# Side-chain replacements in a nanobody against a DUF7907 protein

The target is a DUF7907 domain-containing protein from Friedmanniomyces.

Target sequence: MKSIATLCLTLLAFAIGSHAQDYNQSASFYLNLLSSDPYLNGTGLVPCHTGAAIENLCSAAILNQTQALYGPFQFNTSTEAATANTPNSTAGQMGVLTYLLRGSNFNESEALRMDFGYTSNMANPFFMPGNEELMVAFDSNDQLNLPVYTDTGYAPLYRWYLCNNSYYYKYRSIAWVIGSGAPDDASCCPVGIYRTWV

Starting nanobody, numbered sequentially along the chain: QVQLVESGGGLVQAGGSLRLSCTASGRTSGILAMAWFRQAPGKEREFLATVSWSGGSTYYMDSVKGRFTISRDKGKNTVYLQMDSLKPEDTAVYYCTAQVLTRTLTEYWGQGTQVTVSS

Here is the predicted structure of the unmutated complex.
């Protein structure tokens, strides 16, 4: 009897411990815009369809959608990501931003990635299954940033813009502007992105 | 993992011109942008100009706009800074930088090249 009870507890603890050892997943949160435009400020960001299992990050206000319908995001951190963040970094701990895509036959955790190499200085953050996840961070004000590694450690970069996207659907979606200059797309306006806990 | 080497600095008379070059070597896949900074003695480092790598879009600070031209040669992994109508105030060490993205963003810096503009 003691051996059976010990084995059951060991198996339960091992299963729980196994999932925790790969990464630490945050509580769920929404993403919201920080904007000088009062119609956008405080409004939500949601994944928006642009292809098969590919979603951009879009203004919910423009889409007339609520964040509750598309579920919240999570932030996954690992021991390696925590070690890569220097102590006292103002960028925060590095990790991977995810959400759960619900399909008719499957559920898929999708991670934020960056699509670049266009003919402009614009890069598109998007969600897709697979490898090559983008490492991002939330600062002490819960603002999303892309940390840059320099000789003196990590520092946060805030180069998020909300831009018109009219390929498949008429969205306004988040872009990242490469370098220090203004976006090549005149439709873009600068925004902050912050998380709010569920 | 990326090394940047500047060249083309030197002594030049006011009103003259210089062309700086910076070549990136090593793991250069994932270069997003290259840029030029300068630092005059006793002053903070100053951003001057940047070029996006894939698109070739350029951006200049007002202090150099119209006098300096940034360009790049993707085949040689090289960025250039053509400096015209040089002033004594342009005297500084000029640094090349590159932003490279893999899973993380890393900013690499060259060791710098001295530019001295005499009156």
């Amino acid at each position: 009897m003691k051996s059976i009870a010990t084995l059951c507890l060991t198996l339960l603890a091992f299963a729980i411990g196994s999932h925790a050892q790969d990464y630490n997943q945050s509580a769920s949160f929404y993403l919201n815009l920080l904007s000088s435009d009062p119609y956008l400020n405080g409004t939500g960001l949601v994944p928006c369809h642009t292809g098969a299992a590919i979603e951009n990050l879009c203004s919910a206000a423009i889409l007339n959608q609520t964040q509750a319908l598309y579920g919240p995001f999570q932030f996954n951190t690992s021991t390696e990501a925590a070690t890569a963040n220097t102590p006292n970094s103002t960028a925060g701990q590095m990790g991977v931003l995810t959400y759960l895509l619900r399909g008719s036959n499957f559920n898929e955790s999708e991670a934020l990635r960056m699509d670049f190499g266009y003919t402009s200085n614009m890069a598109n953050p998007f969600f897709m299954p697979g490898n090559e996840e983008l490492m991002v961070a939330f600062d002490s004000n819960d603002q999303l940033n892309l940390p840059v590694y320099t000789d003196t450690g990590y520092a946060p970069l805030y180069r998020w813009y909300l831009c018109n996207n009219s390929y498949y659907y008429k969205y306004r979606s988040i872009a990242w502007v490469i370098g220090s200059g203004a976006p090549d797309d005149a439709s873009c306006c600068p925004v902050g992105i912050y998380r709010t806990w569920v | 993992q990326v090394q940047l080497v500047e060249s083309g600095g030197g002594l030049v008379q006011a009103g003259g011109s210089l062309r700086l070059s910076c070549t990136a070597s090593g793991r250069t896949s994932g270069i997003l942008a290259m840029a030029w900074f300068r630092q005059a003695p006793g002053k903070e480092r100053e951003f001057l100009a940047t070029v996006s790598w894939s698109g070739g879009s350029t951006y200049y600070m007002d202090s150099v706009k119209g006098r300096f031209t940034i360009s790049r040669d993707k085949g040689k992994n090289t960025v250039y800074l053509q400096m015209d109508s040089l002033k004594p105030e342009d005297t500084a060490v000029y640094y090349c930088t590159a932003q490279v993205l893999t899973r993380t963003l890393t900013e690499y810096w060259g060791q710098g090249t001295q530019v001295t503009v005499s009156s």

All structures and binding effects here are computed predictions, not experimental measurements.

## 1. Tyr59Trp

The first candidate enlarges the binder's Tyr59, a CDR2 residue resting against target loop residues Ser180 and Gly181. The predicted outcome of Tyr59Trp is no real change in binding.

Tryptophan keeps the contact with target Gly181 and trades Ser180 for Ala182, so either aromatic ring seems able to cover this loop. The starting design remains the parent, the best design so far, on which the next candidate is built.

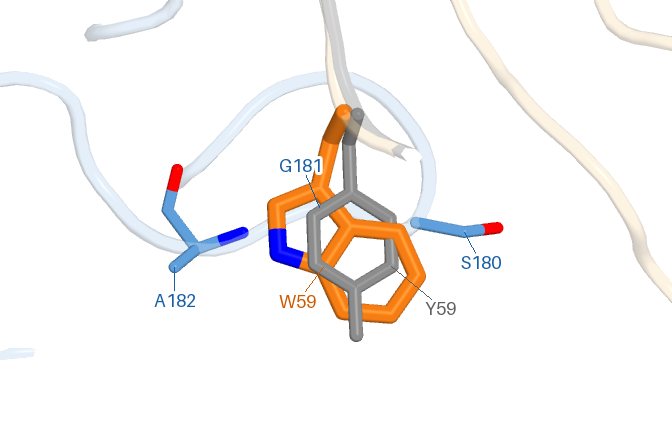
Tyr59Trp beside target Ser180, Gly181 and Ala182, with the old side chain gray, the new one orange and target residues blue. Here and below, any dashes link polar atoms that lie close in one sampled model; the description keeps to bonds found in a majority of the models.

## 2. Leu105Thr

In CDR3, the binder's Leu105 lies against target strand residues Leu146 and Val148, and its backbone hydrogen-bonds to that of target Tyr149. Per the model, Leu105Thr probably impairs recognition of the target severely.

No reliable bound structure emerges. Threonine is shorter, more polar and branched close to the backbone, so it plausibly covers this hydrophobic patch poorly. The parent keeps leucine.

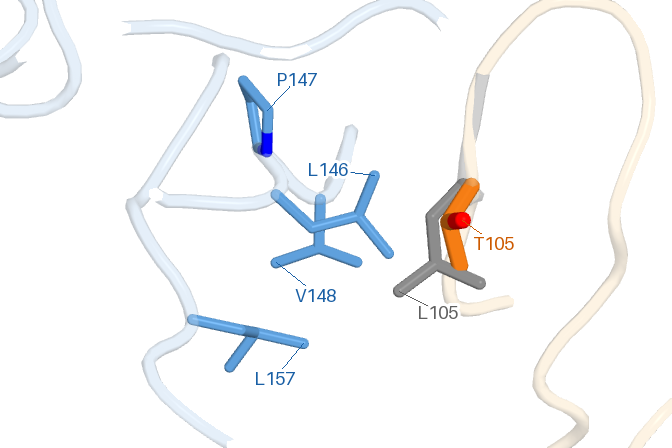
Leu105Thr overlaid on the parent's pose, with target Leu146, Pro147, Val148 and Leu157.

## 3. Leu101Phe and Glu107Tyr

Both replacements fall in CDR3, where Leu101 touches target Phe116 and Leu134, and Glu107 pairs its backbone with that of target Tyr149. Scoring Leu101Phe with Glu107Tyr suggests much poorer binding.

The model cannot place this candidate with confidence. Two new rings may crowd the interface, but neither can be singled out, and both are dropped.

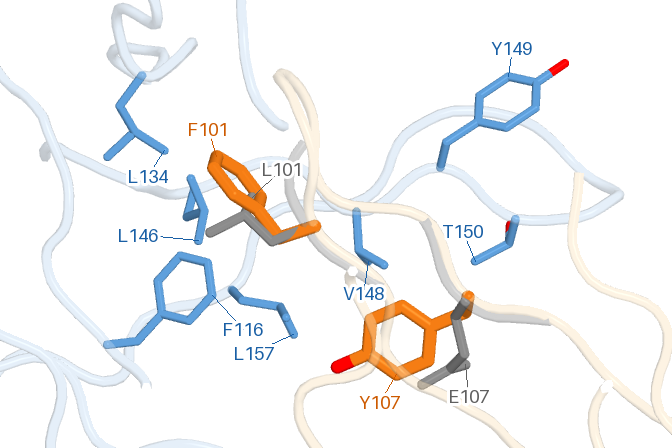
Leu101Phe and Glu107Tyr overlaid on the parent's pose, near target Phe116, Leu134, Tyr149 and Thr150.

## 4. Tyr59Leu and Arg103Lys

The binder's Tyr59 covers target Ser180 and Gly181. Arg103, in CDR3, forms a salt bridge with target Glu133, leans on target Met135 and hydrogen-bonds to the backbones of both. According to the structural model, Tyr59Leu with Arg103Lys greatly decreases binding.

The bound arrangement is uncertain. Lysine preserves charge but has fewer hydrogen-bond donors than arginine, while leucine lacks tyrosine's flat face. Either difference could matter, and the parent stands.

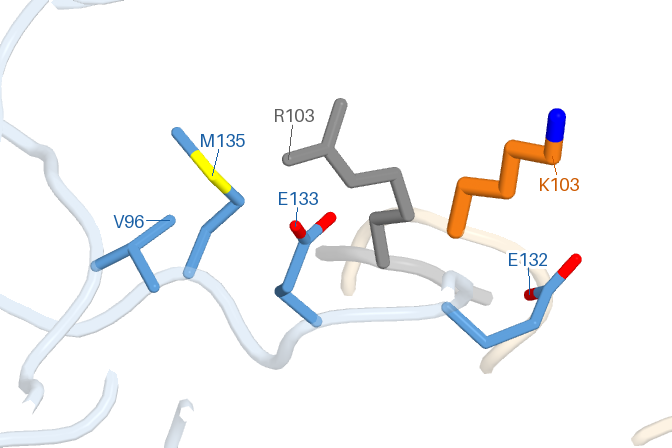
Arg103Lys overlaid on the parent's pose, with target Val96, Glu132, Glu133 and Met135.

## 5. Ala33Ser

Ala33, in the binder's CDR1, only grazes target loop residues Ile178 and Gly179. Ala33Ser is predicted to make the nanobody a tighter binder than its parent.

Serine brushes the same two residues just as lightly, so the contacts do not explain what its added hydroxyl contributes. This candidate becomes the parent.

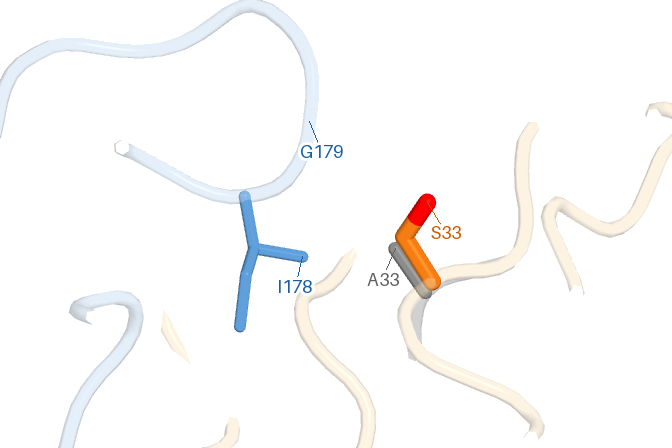
Ala33Ser next to target Ile178 and Gly179.

## 6. Ser54Gly and Ser57Phe

In the parent's CDR2, Ser54 hydrogen-bonds to the backbone of target Gly117 and touches Tyr118 next to it. The binder's Ser57 meets target Asn121 and hydrogen-bonds to target Asp184. If the binder takes on Ser54Gly and Ser57Phe, its engagement with the target is expected to be badly impaired.

There is no trustworthy complex to inspect. Both replacements remove a hydroxyl, so lost hydrogen bonds are a reasonable guess at the cause. The serines stay.

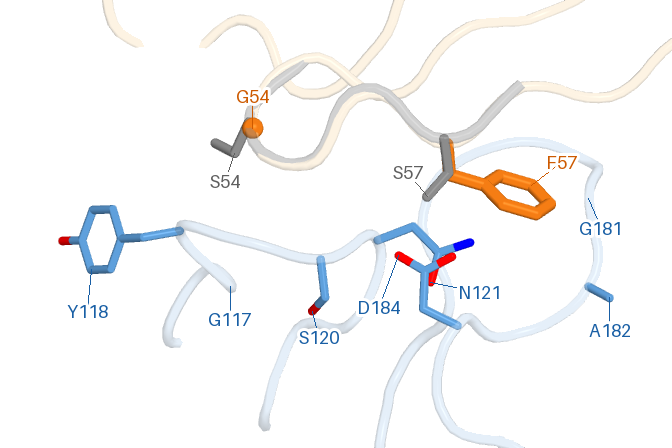
Ser54Gly and Ser57Phe overlaid on the parent's pose, near target Gly117, Tyr118, Asn121 and Asp184.

## 7. Tyr59Trp and Arg103Asp

The binder's Tyr59 still sits on target Ser180 and Gly181, while its Arg103 holds target Glu133 and Met135 and now also touches Glu132. The computed outcome of Tyr59Trp with Arg103Asp is a large loss of binding.

The candidate's placement is unresolved. Tryptophan alone is tolerated in candidate 1, on an earlier parent, so suspicion falls on aspartate, which would bring a negative charge toward two target glutamates. Neither replacement is kept.

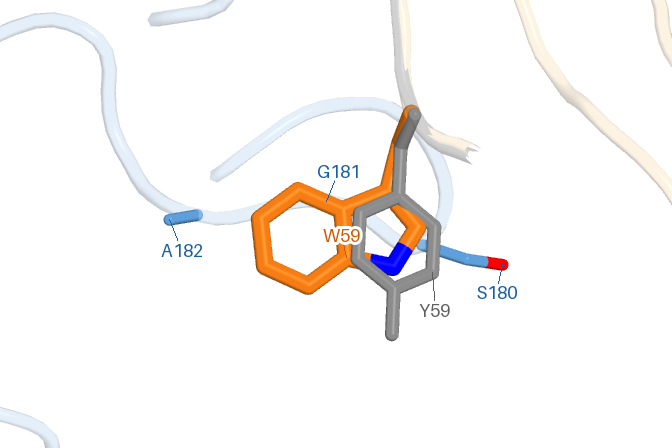
Tyr59Trp overlaid on the parent's pose, with target Ser180, Gly181 and Ala182.

## 8. Ser54Gly and Gln99Asn

The binder's Ser54 contacts target Gly117 and Tyr118, whereas Gln99, in CDR3, scarcely reaches target Leu157 and Gly179. Per the model, Ser54Gly with Gln99Asn probably weakens recognition drastically.

Again, no dependable structure results. Ser54Gly is shared with candidate 6, hinting that a missing hydroxyl or a floppier loop is costly, although it is never tested alone. The parent is unchanged.

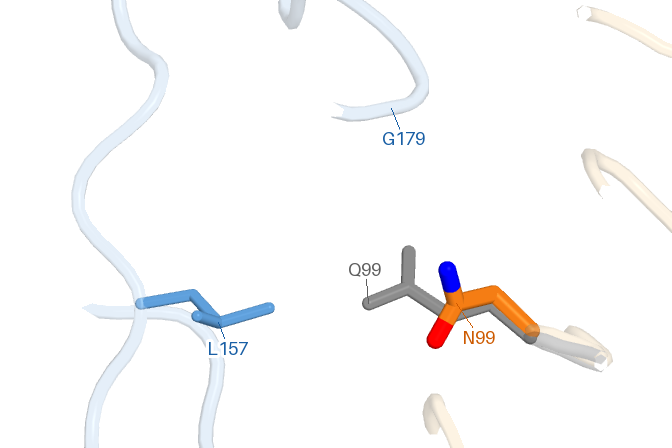
Gln99Asn overlaid on the parent's pose, with target Leu157 and Gly179.

## 9. Ser52Thr and Gln99Glu

Ser52, in CDR2, rests on target Asn121, and the binder's Gln99 has only glancing contact with target Leu157 and Gly179. Scoring Ser52Thr with Gln99Glu suggests better binding in the model.

Thr52 keeps target Asn121 and also reaches Ile178, while Glu99 forms a salt bridge with target Arg159. Elsewhere, binder Ser54 leaves target Tyr118, binder Leu101 loses a contact with target Met114, and binder Arg103 gives up its hydrogen bond to the target's Glu133 backbone. The extra methyl group, the charge pair or both apparently outweigh those losses. This candidate is the new parent.

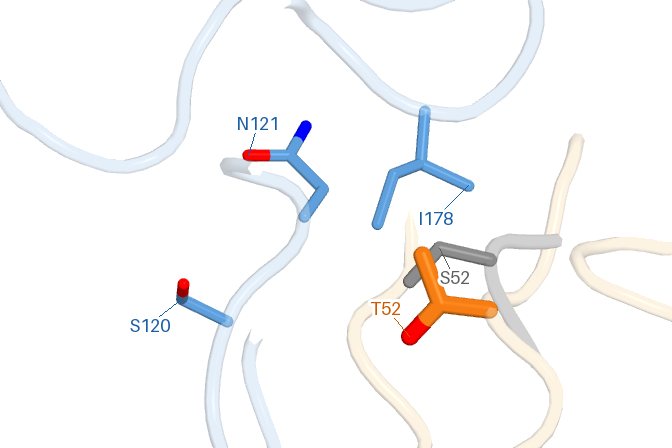
Ser52Thr among target Ser120, Asn121 and Ile178.

## 10. Thr102Gly and Glu107Leu

Within CDR3, Thr102 has no lasting contact with the target, while Glu107 pairs with the backbone of target Tyr149 and touches its neighbor Thr150. According to the structural model, Thr102Gly with Glu107Leu increases binding.

Gly102 gains no steady partner, and Leu107 keeps glutamate's contacts. The binder even loses Leu101's contact with target Leu134 and Arg103's backbone bond to target Met135, so contacts do not account for the gain. Perhaps glycine eases the loop's turn, or an uncharged side chain suits the target strand. Both replacements carry forward.

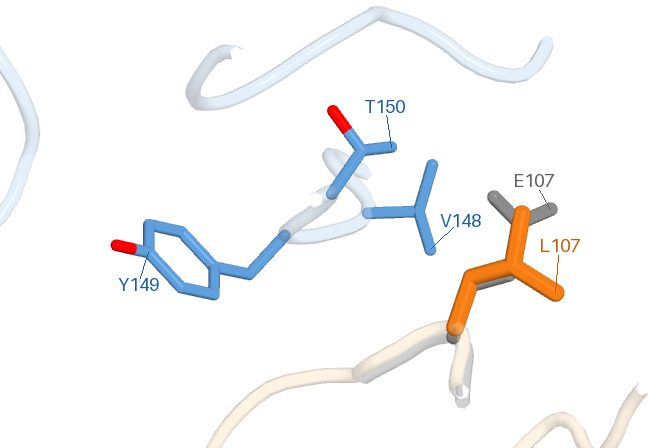
Glu107Leu alongside target Val148, Tyr149 and Thr150.

## 11. Ser33Val and Gly55Leu

The binder's Ser33 skims target Ile178 and Gly179, and Gly55, in CDR2, lies just within reach of target Tyr118, Thr119 and Ser120. Ser33Val with Gly55Leu is predicted to give a looser binder than the parent.

Val33 now presses against target Ile178 and Gly179, and Leu55 against target Thr119. More contact need not help: the added bulk may strain loops that accommodate small residues. The candidate is set aside.

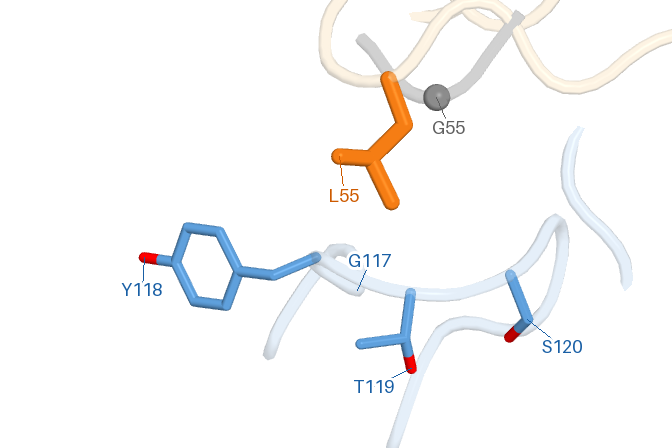
Gly55Leu near target Gly117, Tyr118, Thr119 and Ser120.

## 12. Thr106Lys and Leu107Asp

In CDR3, Thr106 lies against target Tyr149, while Leu107 bonds to that residue's backbone and touches target Thr150. If the binder takes on Thr106Lys and Leu107Asp, its modelled engagement will likely be greatly impaired.

Those contacts survive, and Asp107 adds one with target Val148. The penalty may instead come from stripping water off charged groups beside a largely nonpolar strand. That would fit the gain that accompanies removing the binder's Glu107, though neither candidate isolates the position. The parent stays.

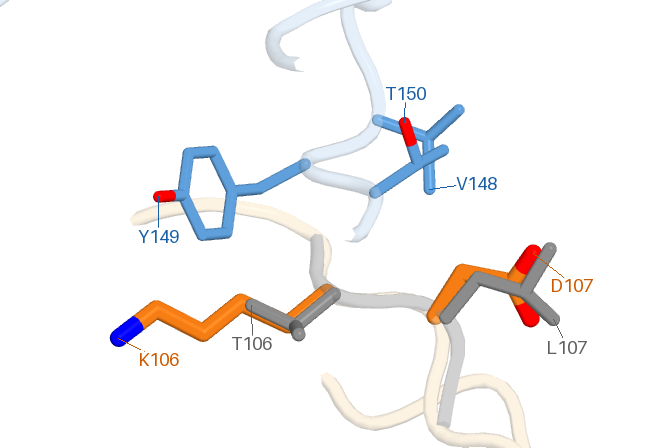
Thr106Lys and Leu107Asp beside target Val148, Tyr149 and Thr150.

## 13. Tyr59Glu and Leu101Phe

In this parent, Tyr59 covers target Gly181 and Ala182, and Leu101 meets target Phe116. The predicted outcome of Tyr59Glu with Leu101Phe is a loss of binding.

Phe101 reaches both target Phe116 and Leu134, but Glu59 retains only target Gly181, and the binder's framework residue Phe47 parts from target Ser180. Thinner coverage of that loop may be responsible, although the larger Phe101 could contribute. Neither is adopted.

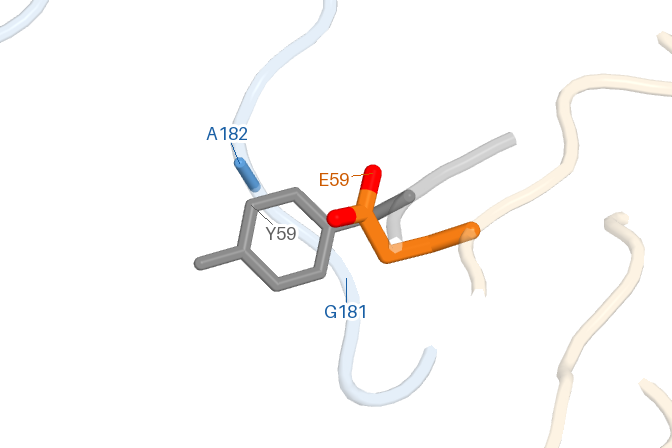
Tyr59Glu beside target Gly181 and Ala182.

## 14. Glu99Leu and Leu105Val

The binder's Glu99 pairs with target Arg159, and its Leu105 contacts target Leu146, Val148 and the Tyr149 backbone. Per the model, Glu99Leu with Leu105Val probably damages recognition heavily.

The complex is too uncertain to show new contacts. Leucine cannot form the salt bridge, and valine shares the short, branched shape of threonine in candidate 2, so both replacements may hurt. The parent is retained.

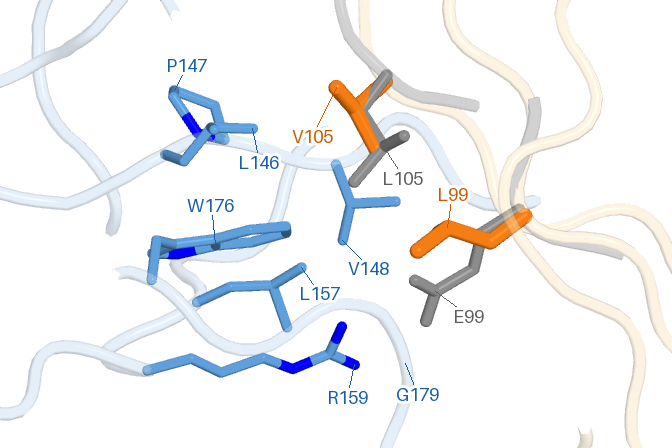
Glu99Leu and Leu105Val overlaid on the parent's pose, near target Leu146, Val148, Leu157 and Arg159.

## 15. Thr52Met and Tyr59Asn

In CDR2, Thr52 touches target Asn121 and Ile178, and Tyr59 lies over target Gly181 and Ala182. Scoring Thr52Met with Tyr59Asn points to far poorer predicted binding.

Met52 keeps the same partners, while Asn59 touches target Gly181 and hydrogen-bonds to the backbone of Ala182. That bond may be a poor exchange for an aromatic face, or methionine may be too long for its space. Both are discarded.

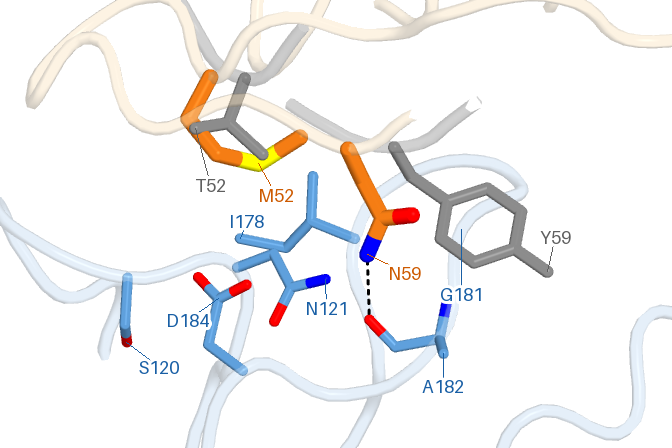
Thr52Met and Tyr59Asn with target Asn121, Ile178, Gly181 and Ala182.

## 16. Ser33Ala and Thr52Pro

The binder's Ser33 lightly brushes target Ile178 and Gly179, while its Thr52 contacts target Asn121 and Ile178. According to the structural model, Ser33Ala with Thr52Pro decreases binding.

Ala33 makes the same faint contacts, Pro52 loses target Ile178, and binder Ser57 gains a backbone hydrogen bond to target Asp184. Undoing candidate 5 probably costs something, and proline's lost contact or rigid backbone may add to it. The parent holds.

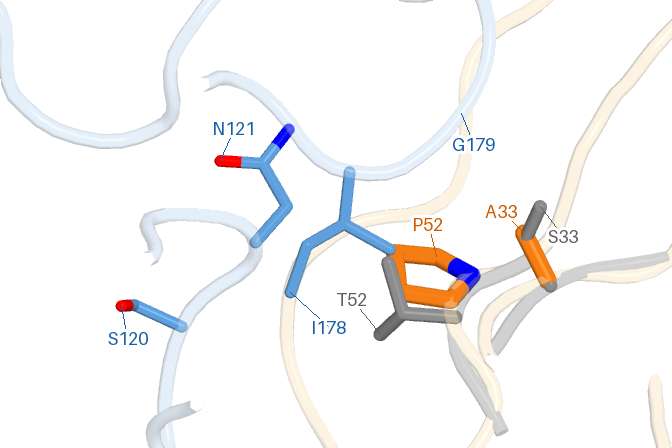
Ser33Ala and Thr52Pro near target Ser120, Asn121, Ile178 and Gly179.

## 17. Ser33Leu

This candidate changes only the binder's Ser33, at the fringe of target Ile178 and Gly179. Ser33Leu is expected to make a much looser binder than the parent.

Leucine settles against target Ile178, while binder Tyr59 exchanges target Ala182 for Ser180. This shift suggests that bulk at position 33 disturbs how the binder seats on the loop, consistent with valine in candidate 11. Serine stays.

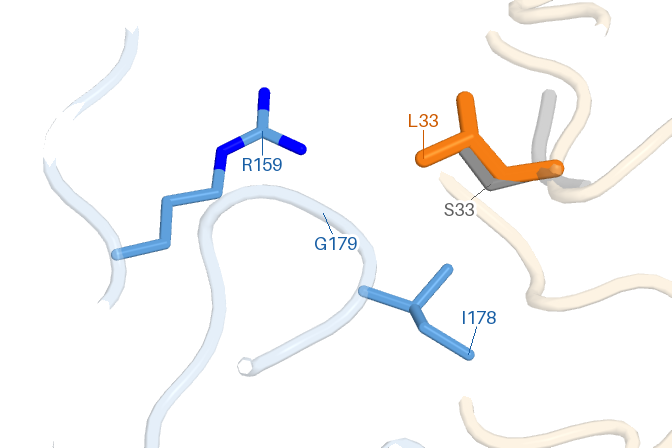
Ser33Leu with target Arg159, Ile178 and Gly179.

## 18. Leu105Phe and Thr106Ala

The binder's Leu105 sits against target Leu146 and Val148 and bonds to the backbone of target Tyr149, which binder Thr106 also touches. If the binder takes on Leu105Phe and Thr106Ala, its engagement is predicted to be sharply impaired.

Phe105 keeps target Val148 and the backbone bond but loses Leu146, and Ala106 hardly reaches target Val148 and Tyr149. A poorer fit along the strand, from either replacement, is the likely cause. Neither carries forward.

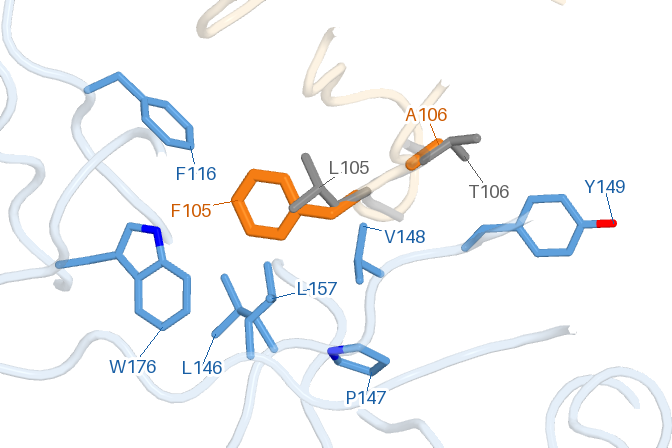
Leu105Phe and Thr106Ala among target Phe116, Leu146, Val148, Tyr149 and Trp176.

## The resulting design

Candidate 10 is the overall best, with far better predicted binding than the starting nanobody and a confidently modelled interface. It carries Ala33Ser, Ser52Thr, Gln99Glu, Thr102Gly and Glu107Leu.

Final sequence: QVQLVESGGGLVQAGGSLRLSCTASGRTSGILSMAWFRQAPGKEREFLATVTWSGGSTYYMDSVKGRFTISRDKGKNTVYLQMDSLKPEDTAVYYCTAEVLGRTLTLYWGQGTQVTVSS

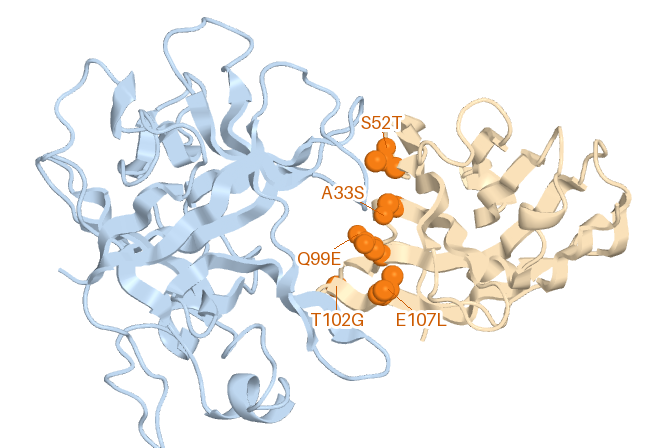
The whole final complex, with the target pale blue, the binder pale orange and side chains that differ from the start as orange spheres.

## What this target wants from a binder

The predictions favor a CDR3 that pairs with target Tyr149 through the backbones of binder positions 105 and 107. Side chains matter here too: leucine is preferred at 105, and Thr106 and Leu107 give an uncharged fit along the strand. Binder Leu32 and Leu101 cover target Phe116, and binder Thr104 meets target Met94 and Met135. Charges are favored where they have partners, as binder Glu99 does in target Arg159 and binder Arg103 in target Glu133.

Against the target's loops, the model prefers a small serine at binder position 33, a compact threonine at 52, hydroxyls at 54 and 57, and an aromatic ring at 59. Many of these preferences rest on paired replacements, so Thr52 is best kept with Glu99, and Gly102 with Leu107.

The predictions argue most directly against leucine at binder position 33 and threonine at 105. With less certainty, they discourage other shapes at 105, an acid at 103, charges at 106 and 107, phenylalanine at 101, glycine at 54 and loss of the ring at 59.